User: The target is the RNA-binding protein KhpA from Bradymonadales, possibly one domain of it.

Target sequence: MSNHTPEDALNSYVDLVRFLASSLLDEDVEFEVRGQTLRDQLRIELAVEESHRGRVIGRGGRIARAMRTLVEAAAVPNHLPVVIDIVD

Starting nanobody, numbered sequentially along the chain: QVQLQESGGGLVQPGGSLRLSCAASGFTVSDAVMSWVRQAPGEGREWVSSISKSGRKLYYADSVKGRFTIARDNVKNTLYLLMDSLKSDDTAVYYCAKLDIDVEEGEIKVYWGQGTQVTVSS

Predicted structure:
């Protein structure tokens, strides 16, 4: 039944990044996660104020890399590379 | 030691309802971010819902918003997922998850339960 389009994969990845961000940031910190299907990639933007961005990037970028690893390990059928950008 | 035991899954008709339970031990559910994650056969894991330590911030995947409700009972140390208006696409193994984040060490560790099968079939 379920036909996994790039949009289906994107939605699943956005959901996962949103969950991870909500776990990394304090409860009162506002953030937004947006997804975009591009010709050659799925782009996920995690928008959070500069003062809180360290929580989602981590020392040496270790948290950001962990998030990418978990997203890529969520084995939703998808043939496009996934990019996660942390923005304001 | 962290243990998570899910129950309440089963076979249900489309449009039906189920309540999943996750009995936790080795930690207090209100001291952790708790989540429900599902995995359909041959597919990746999809985060369904999360509840913050305080219980004031709730998260739902768009695919389940308006149909599923996450809740917890701090006295029973139990996490719940109330599922309404079930569809065939909801068929999956549902896992309770405790997220343990160490920002200083840069680690994200997820403790998983054993899972409970939900099957929505006419």
């Amino acid at each position: 039944m379920s036909n996994h389009t790039p949009e289906d994969a994107l939605n699943s990845y956005v959901d996962l990044v949103r969950f991870l961000a909500s776990s990394l940031l304090d409860e009162d910190v506002e953030f937004e996660v947006r997804g975009q299907t591009l010709r050659d990639q799925l782009r996920i933007e995690l928008a959070v104020e500069e003062s809180h961005r360290g929580r989602v990037i981590g020392r040496g970028g270790r948290i950001a890399r962990a998030m990418r690893t978990l997203v890529e390990a969520a084995a939703v059928p998808n043939h496009l590379p996934v990019v996660i950008d942390i923005v304001d | 030691q962290v243990q998570l035991q899910e129950s309440g899954g089963g076979l249900v008709q489309p449009g039906g309802s189920l309540r999943l339970s996750c009995a936790a031990s080795g930690f207090t559910v209100s001291d952790a971010v708790m989540s429900w994650v599902r995995q359909a056969p041959g597919e990746g894991r999809e985060w369904v819902s999360s509840i913050s330590k305080s219980g004031r911030k709730l998260y739902y995947a768009d695919s389940v918003k308006g149909r599923f409700t996450i809740a917890r009972d701090n006295v029973k140390n139990t996490l719940y997922l109330l599922m309404d208006s079930l569809k065939s696409d909801d068929t999956a193994v549902y896992y309770c998850a405790k997220l343990d984040i160490d920002v200083e060490e840069g680690e994200i560790k997820v403790y998983w339960g054993q899972g409970t099968q939900v099957t929505v079939s006419s």

Model: Every structure and binding outcome here is computed, and none is measured.

User: What do the binder mutations Lys57Leu in CDR2 and Ile108Tyr in CDR3 do?

Model: Predicted affinity is about the same, so the starting nanobody remains the working design. Leu57 gives up lysine's contact with target Glu27 and hydrogen bond to the Val29 backbone, resting instead on Phe19 and Ser22. Tyr108 keeps target Ala66, trades Leu70 for Arg65 and Thr69, and hydrogen-bonds to the Arg65 backbone. Gains and losses may cancel.

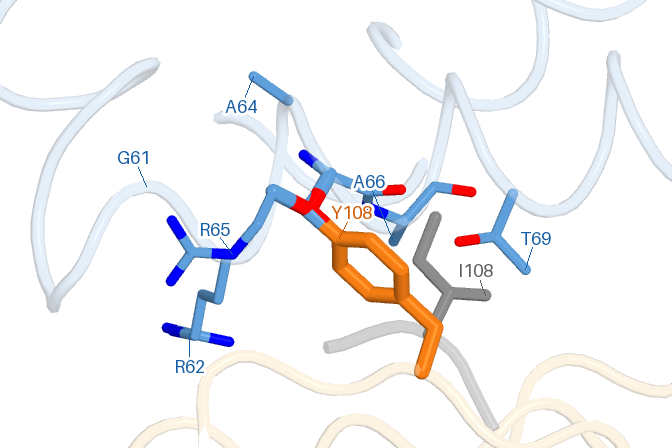
Ile108Tyr near target Arg65, Ala66 and Thr69, with the old side chain gray, the new one orange and target residues blue. Each close-up shows one of several predicted models, with close polar atoms joined by dashes; only those that persist from model to model count as bonds in the text.

User: What about Ser54Phe, Tyr59Asp and Glu104Arg?

Model: This mutant is computed to be unfavorable, with no reliable placement on the target. In CDR2, Ser54 normally hydrogen-bonds to target Glu27, and Tyr59 lies against Asp15, Arg18 and Phe19. Losing the serine hydroxyl and putting an acid near Asp15 could both hurt. Binder Glu104 has little contact to lose.

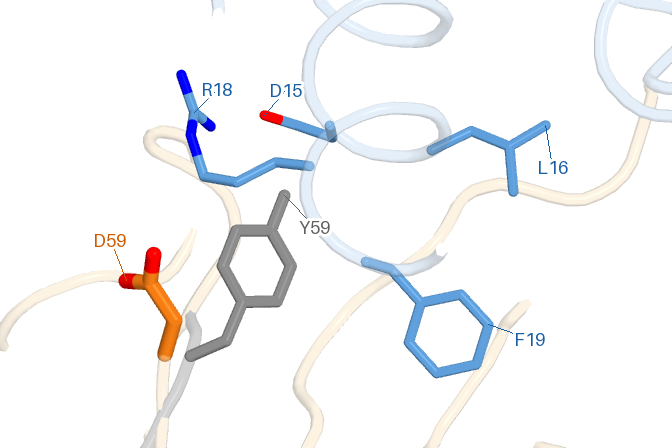
Tyr59Asp overlaid on the earlier pose, beside target Asp15, Arg18 and Phe19.

User: And Val103Pro with Glu105Asp, both in CDR3?

Model: The predicted effect is neutral. Position 103 goes from grazing target Arg55 to grazing Arg62, while position 105 loses its backbone hydrogen bond to Arg62, which suggests that bond is dispensable.

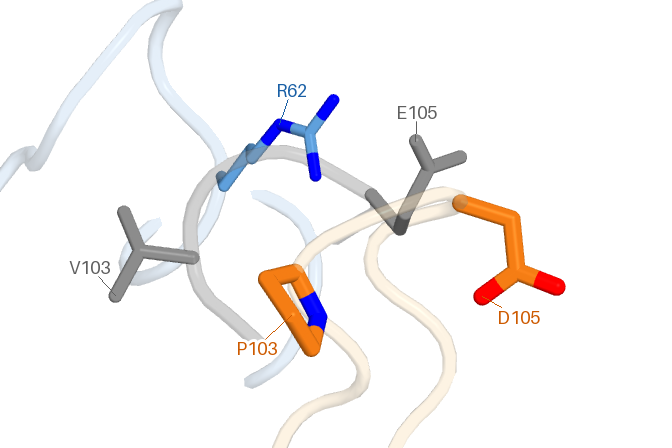
Val103Pro and Glu105Asp beside target Arg62.

User: How do Ser52Glu, Leu99Asn and Val103Leu fare?

Model: They are predicted to impair binding, and the complex becomes uncertain. Glu52 replaces a CDR2 hydrogen bond partner of target Glu27 with a potentially repelling charge. In CDR3, Asn99 puts a polar amide where leucine meets target Phe19. Either seems a likelier cause than the peripheral Leu103.

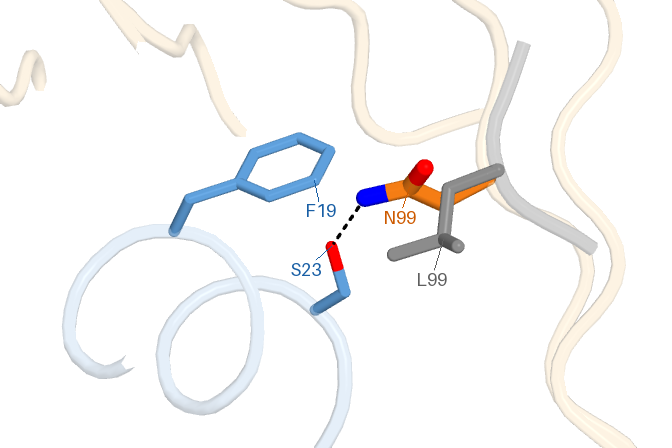
Leu99Asn with target Phe19 and Ser23.

User: What happens with Ser35Arg, Tyr59Asn and Gly106Ala?

Model: The mutant is less likely to bind, by the model, and has no dependable pose. Ser35 in CDR1 and Tyr59 both touch target Phe19 in the working design. Arginine may crowd that ring, while asparagine offers it less surface. Binder Gly106 only skims target Arg62 and Ile63.

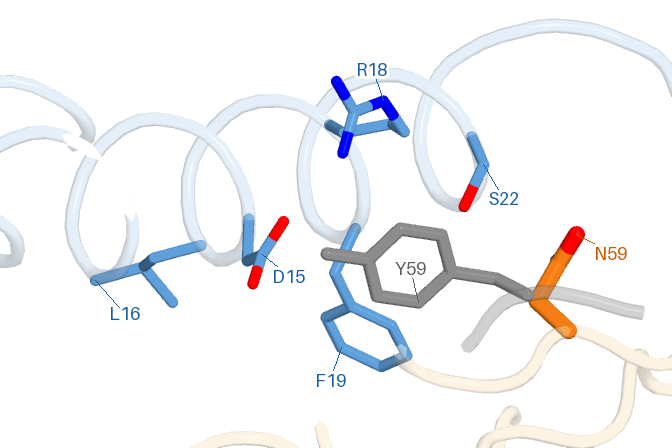
Tyr59Asn near target Asp15, Arg18, Phe19 and Ser22.

User: How about Val33Lys, Glu105Trp and Gly106Trp?

Model: Predicted affinity is lower, and the new contacts cannot be trusted. Val33 in CDR1 sits against target Phe19 and Ser23, where lysine's charge may be costly to bury. Two adjacent tryptophans could also distort CDR3 near target Arg62.

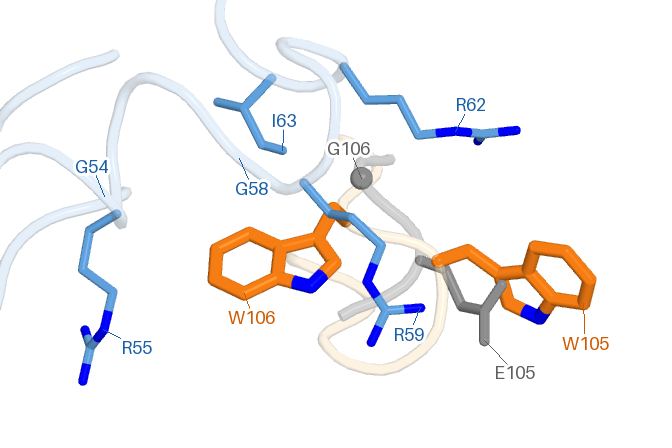
Glu105Trp and Gly106Trp near target Arg55, Arg59, Arg62 and Ile63.

User: What do Ser35Met, Ser54Gly and Leu99Phe give?

Model: Predicted affinity is essentially unchanged. Met35 and Phe99 both leave target Phe19, with Phe99 settling against Leu20 and Leu70, and Gly54 loses the hydrogen bonds to Glu27. Binder Tyr59 gains one to target Ser22, while binder Ile108 loses Leu70. The trade appears even.

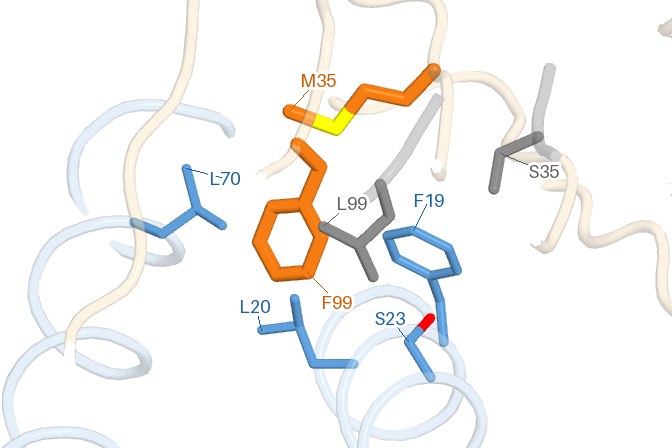
Leu99Phe and Ser35Met among target Phe19, Leu20, Ser23 and Leu70.

User: And Ser54Gly paired with Gly106Arg?

Model: The predicted effect is negative, leaving the binder without a clear position. Gly54 is tolerated in the previous mutant, albeit with different partners, so suspicion falls on Arg106. It adds bulk and positive charge near target Arg62.

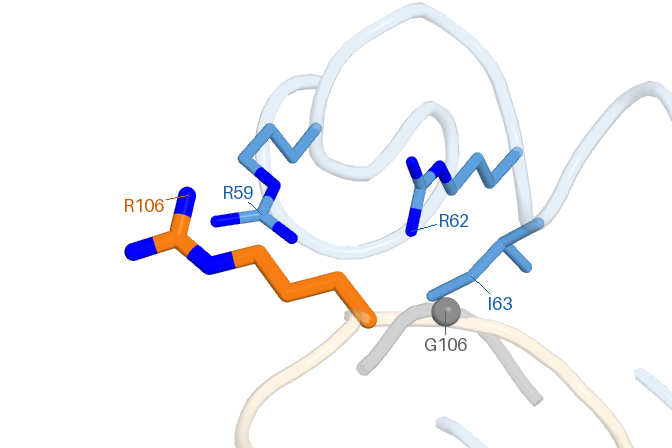
Gly106Arg beside target Arg59, Arg62 and Ile63.

User: What about Tyr59Lys and Ile101Ser?

Model: The pair is computed to be unfavorable, and no convincing complex emerges. It removes the ring that covers target Phe19 and the CDR3 isoleucine that meets target Leu24, plausibly thinning the hydrophobic interface in two places.

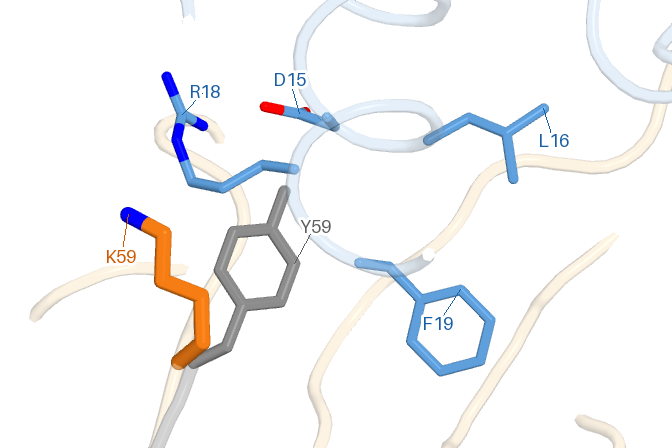
Tyr59Lys overlaid on the earlier pose, near target Asp15, Arg18 and Phe19.

User: How does Val33His with Gly106Ala compare?

Model: It is about as likely to bind, by the model, so the working design is still the original. His33 keeps target Ser23 but loses Phe19, while Ala106 makes fuller contact with target Arg62. A methyl group seems acceptable at 106.

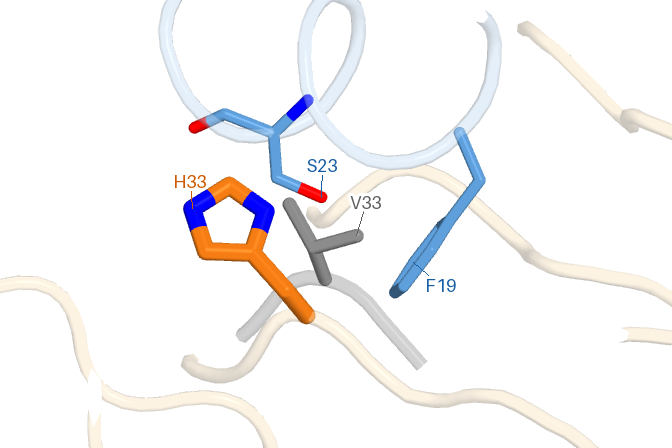
Val33His with target Phe19 and Ser23.

User: What do Tyr59His and Leu99Tyr do?

Model: Predicted affinity is much higher, and this becomes the working design. His59 exchanges packing against target Asp15, Arg18 and Phe19 for a hydrogen bond to Ser22. Tyr99 keeps the Phe19 contact, now between two aromatic rings. Binder Asp62 gains a backbone hydrogen bond to target Asp15, and binder Val110 reaches Leu70. The aromatic pairing may seat the binder better, though neither mutation is tested alone.

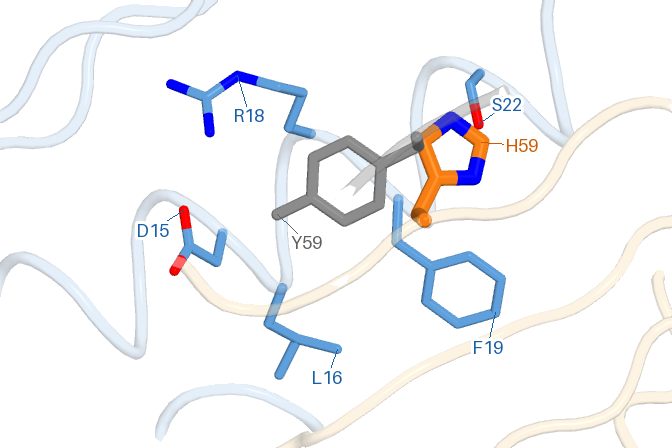
Tyr59His near target Asp15, Phe19 and Ser22.

User: From there, what about Ser50Met and Tyr99Trp?

Model: They are predicted to impair binding. Met50 in CDR2 still touches target Phe19, but Trp99 leaves it for Leu16, Leu20 and Leu70. Binder Ser35 also loses Phe19, and the hydrogen bonds from binder His59 and Asp62 disappear. The larger side chains may push the binder out of register.

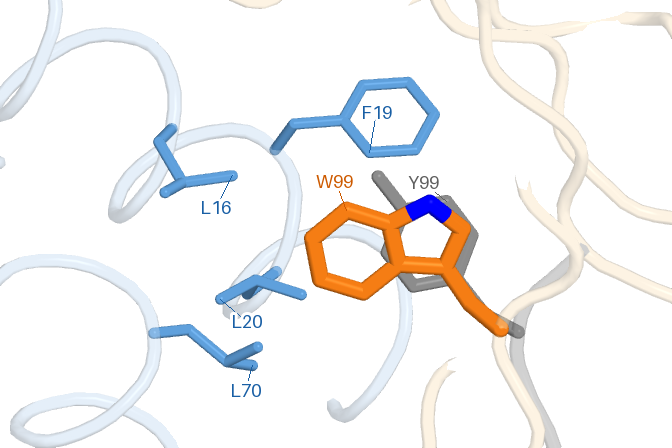
Tyr99Trp among target Leu16, Phe19, Leu20 and Leu70.

User: And Lys57Gln, Tyr99Gln and Ile108Val?

Model: The predicted effect is strongly negative, with the binding mode unresolved. In the working design, Lys57 hydrogen-bonds to the target's Ser22 backbone and touches Glu27, Tyr99 meets Phe19, and Ile108 covers Ile63 and Ala66. Removing a charge, a ring and a methyl group could weaken all three patches.

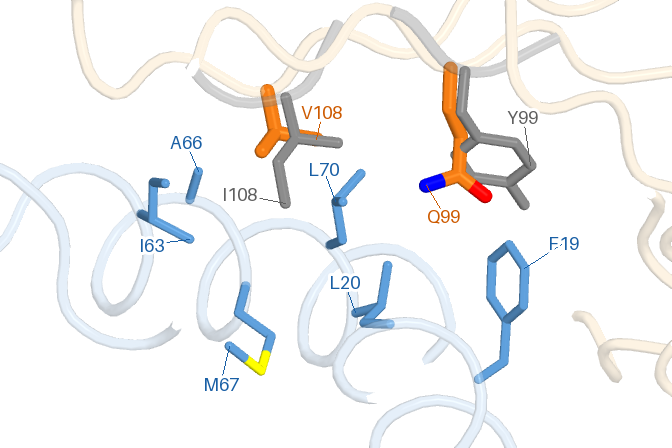
Ile108Val and Tyr99Gln near target Phe19, Ile63, Ala66 and Leu70.

User: What happens with Lys57Ser and Gly106Arg?

Model: This mutant is far less likely to bind, by the model, which cannot place it reliably. Serine probably lacks lysine's reach toward target Ser22 and Glu27. Arg106 again accompanies a loss, consistent with crowding or repulsion near target Arg62.

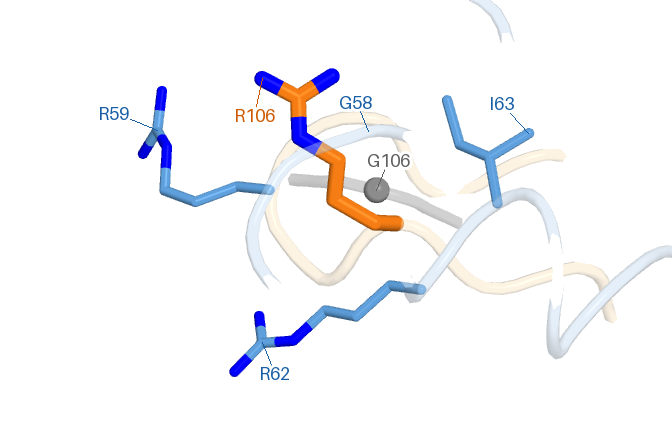
Gly106Arg with target Gly58, Arg59, Arg62 and Ile63.

User: How do His59Tyr, Glu105Arg and Glu107Asp fare?

Model: They are predicted to improve binding, and all three enter the working design. The restored Tyr59 keeps the hydrogen bond to target Ser22 and adds packing against Phe19 and Ser22, although binder Ser35 loses Phe19. Arg105 loses the backbone bond to target Arg62, and position 107 still only brushes Ile63. The contacts point to tyrosine and suggest no benefit from the other two.

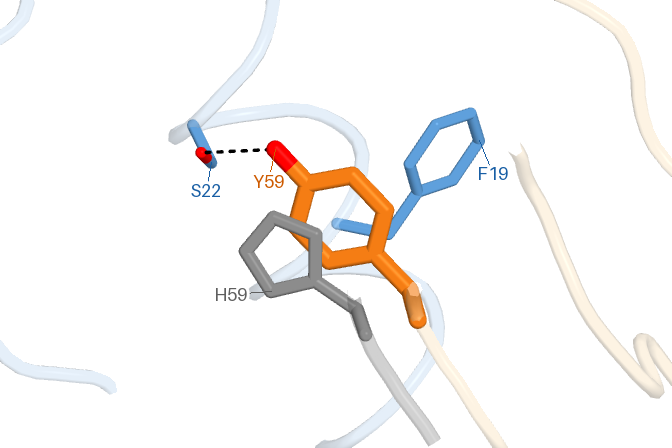
His59Tyr beside target Phe19 and Ser22.

User: What about Ile101Thr and Asp102Trp?

Model: Predicted affinity is much lower, and the pose is in doubt. Threonine offers target Leu24 less hydrophobic surface than isoleucine does. Asp102 scarcely reaches target Ile63, but a bulky replacement might reshape CDR3.

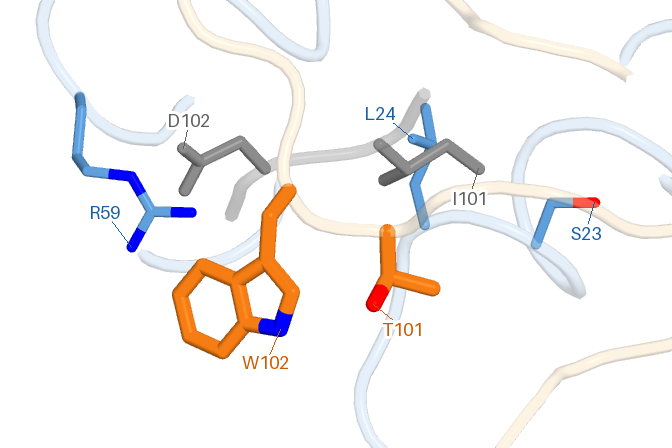
Ile101Thr and Asp102Trp near target Ser23, Leu24 and Arg59.

User: And Ser50Tyr with Ile101Met?

Model: The pair is computed to be neutral and is not kept. Tyr50 retains target Phe19, and Met101 adds Ser23 to the Leu24 contact. Framework changes may offset that gain: binder Trp47 trades target Asp15 and Phe19 for Leu70, and binder Glu43 loses its hydrogen bond to His4.

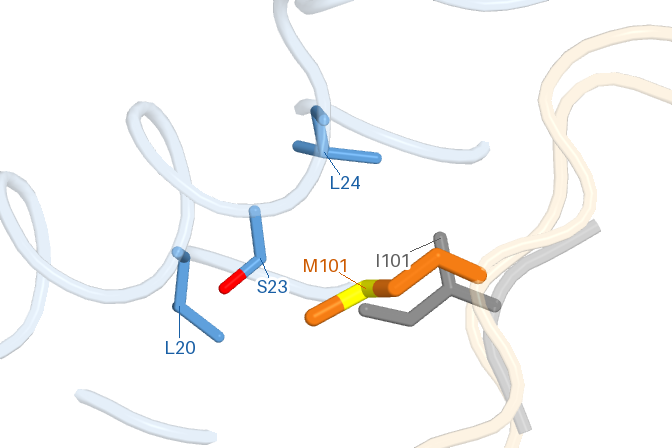
Ile101Met with target Leu20, Ser23 and Leu24.

User: What do Val33Thr and Ile101Phe give?

Model: The predicted effect is positive, and both join the working design. Thr33, similar in shape to valine, stays against target Phe19. Phe101 spreads from target Leu24 onto Leu20 and Ser23. Binder Lys57 gains a hydrogen bond to target Ser22, while binder Glu43 loses its bond to His4. Broader hydrophobic coverage by Phe101 is the likely explanation, though its effect is not isolated.

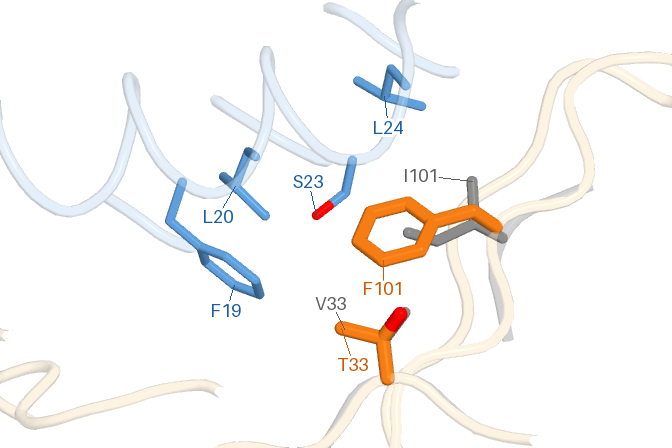
Ile101Phe and Val33Thr near target Phe19, Leu20, Ser23 and Leu24.

User: Which design is best overall?

Model: That working design, whose predicted affinity is much higher than the original's. It carries Val33Thr, Leu99Tyr, Ile101Phe, Glu105Arg and Glu107Asp, and its interface is modelled with confidence.

Final sequence: QVQLQESGGGLVQPGGSLRLSCAASGFTVSDATMSWVRQAPGEGREWVSSISKSGRKLYYADSVKGRFTIARDNVKNTLYLLMDSLKSDDTAVYYCAKYDFDVERGDIKVYWGQGTQVTVSS

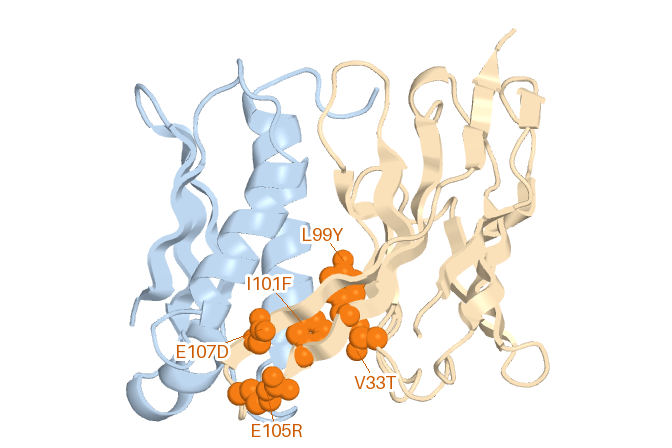
The final complex, with the target pale blue, the binder pale orange and side chains that differ from the start as orange spheres.

User: What does this target want from a binder?

Model: The predictions favor aromatic coverage of the target's hydrophobic helix face at Phe19, Leu20 and Leu24. On the binder, that means tyrosine at 99, phenylalanine at 101 and tyrosine at 59, which also hydrogen-bonds to target Ser22. Framework Trp47 and compact residues at 33 and 50 help surround Phe19, while hydrophobic Ile108 and Val110 cover target Ile63, Ala66 and Leu70. At the polar edge, binder Lys57 and Arg56 complement target Glu27.

The predictions disfavor mutants with amides or tryptophan at 99, small polar residues at 101, aspartate, asparagine or lysine at 59, or bulky residues at 106. Because every mutant combines changes, these single-position preferences remain inferences.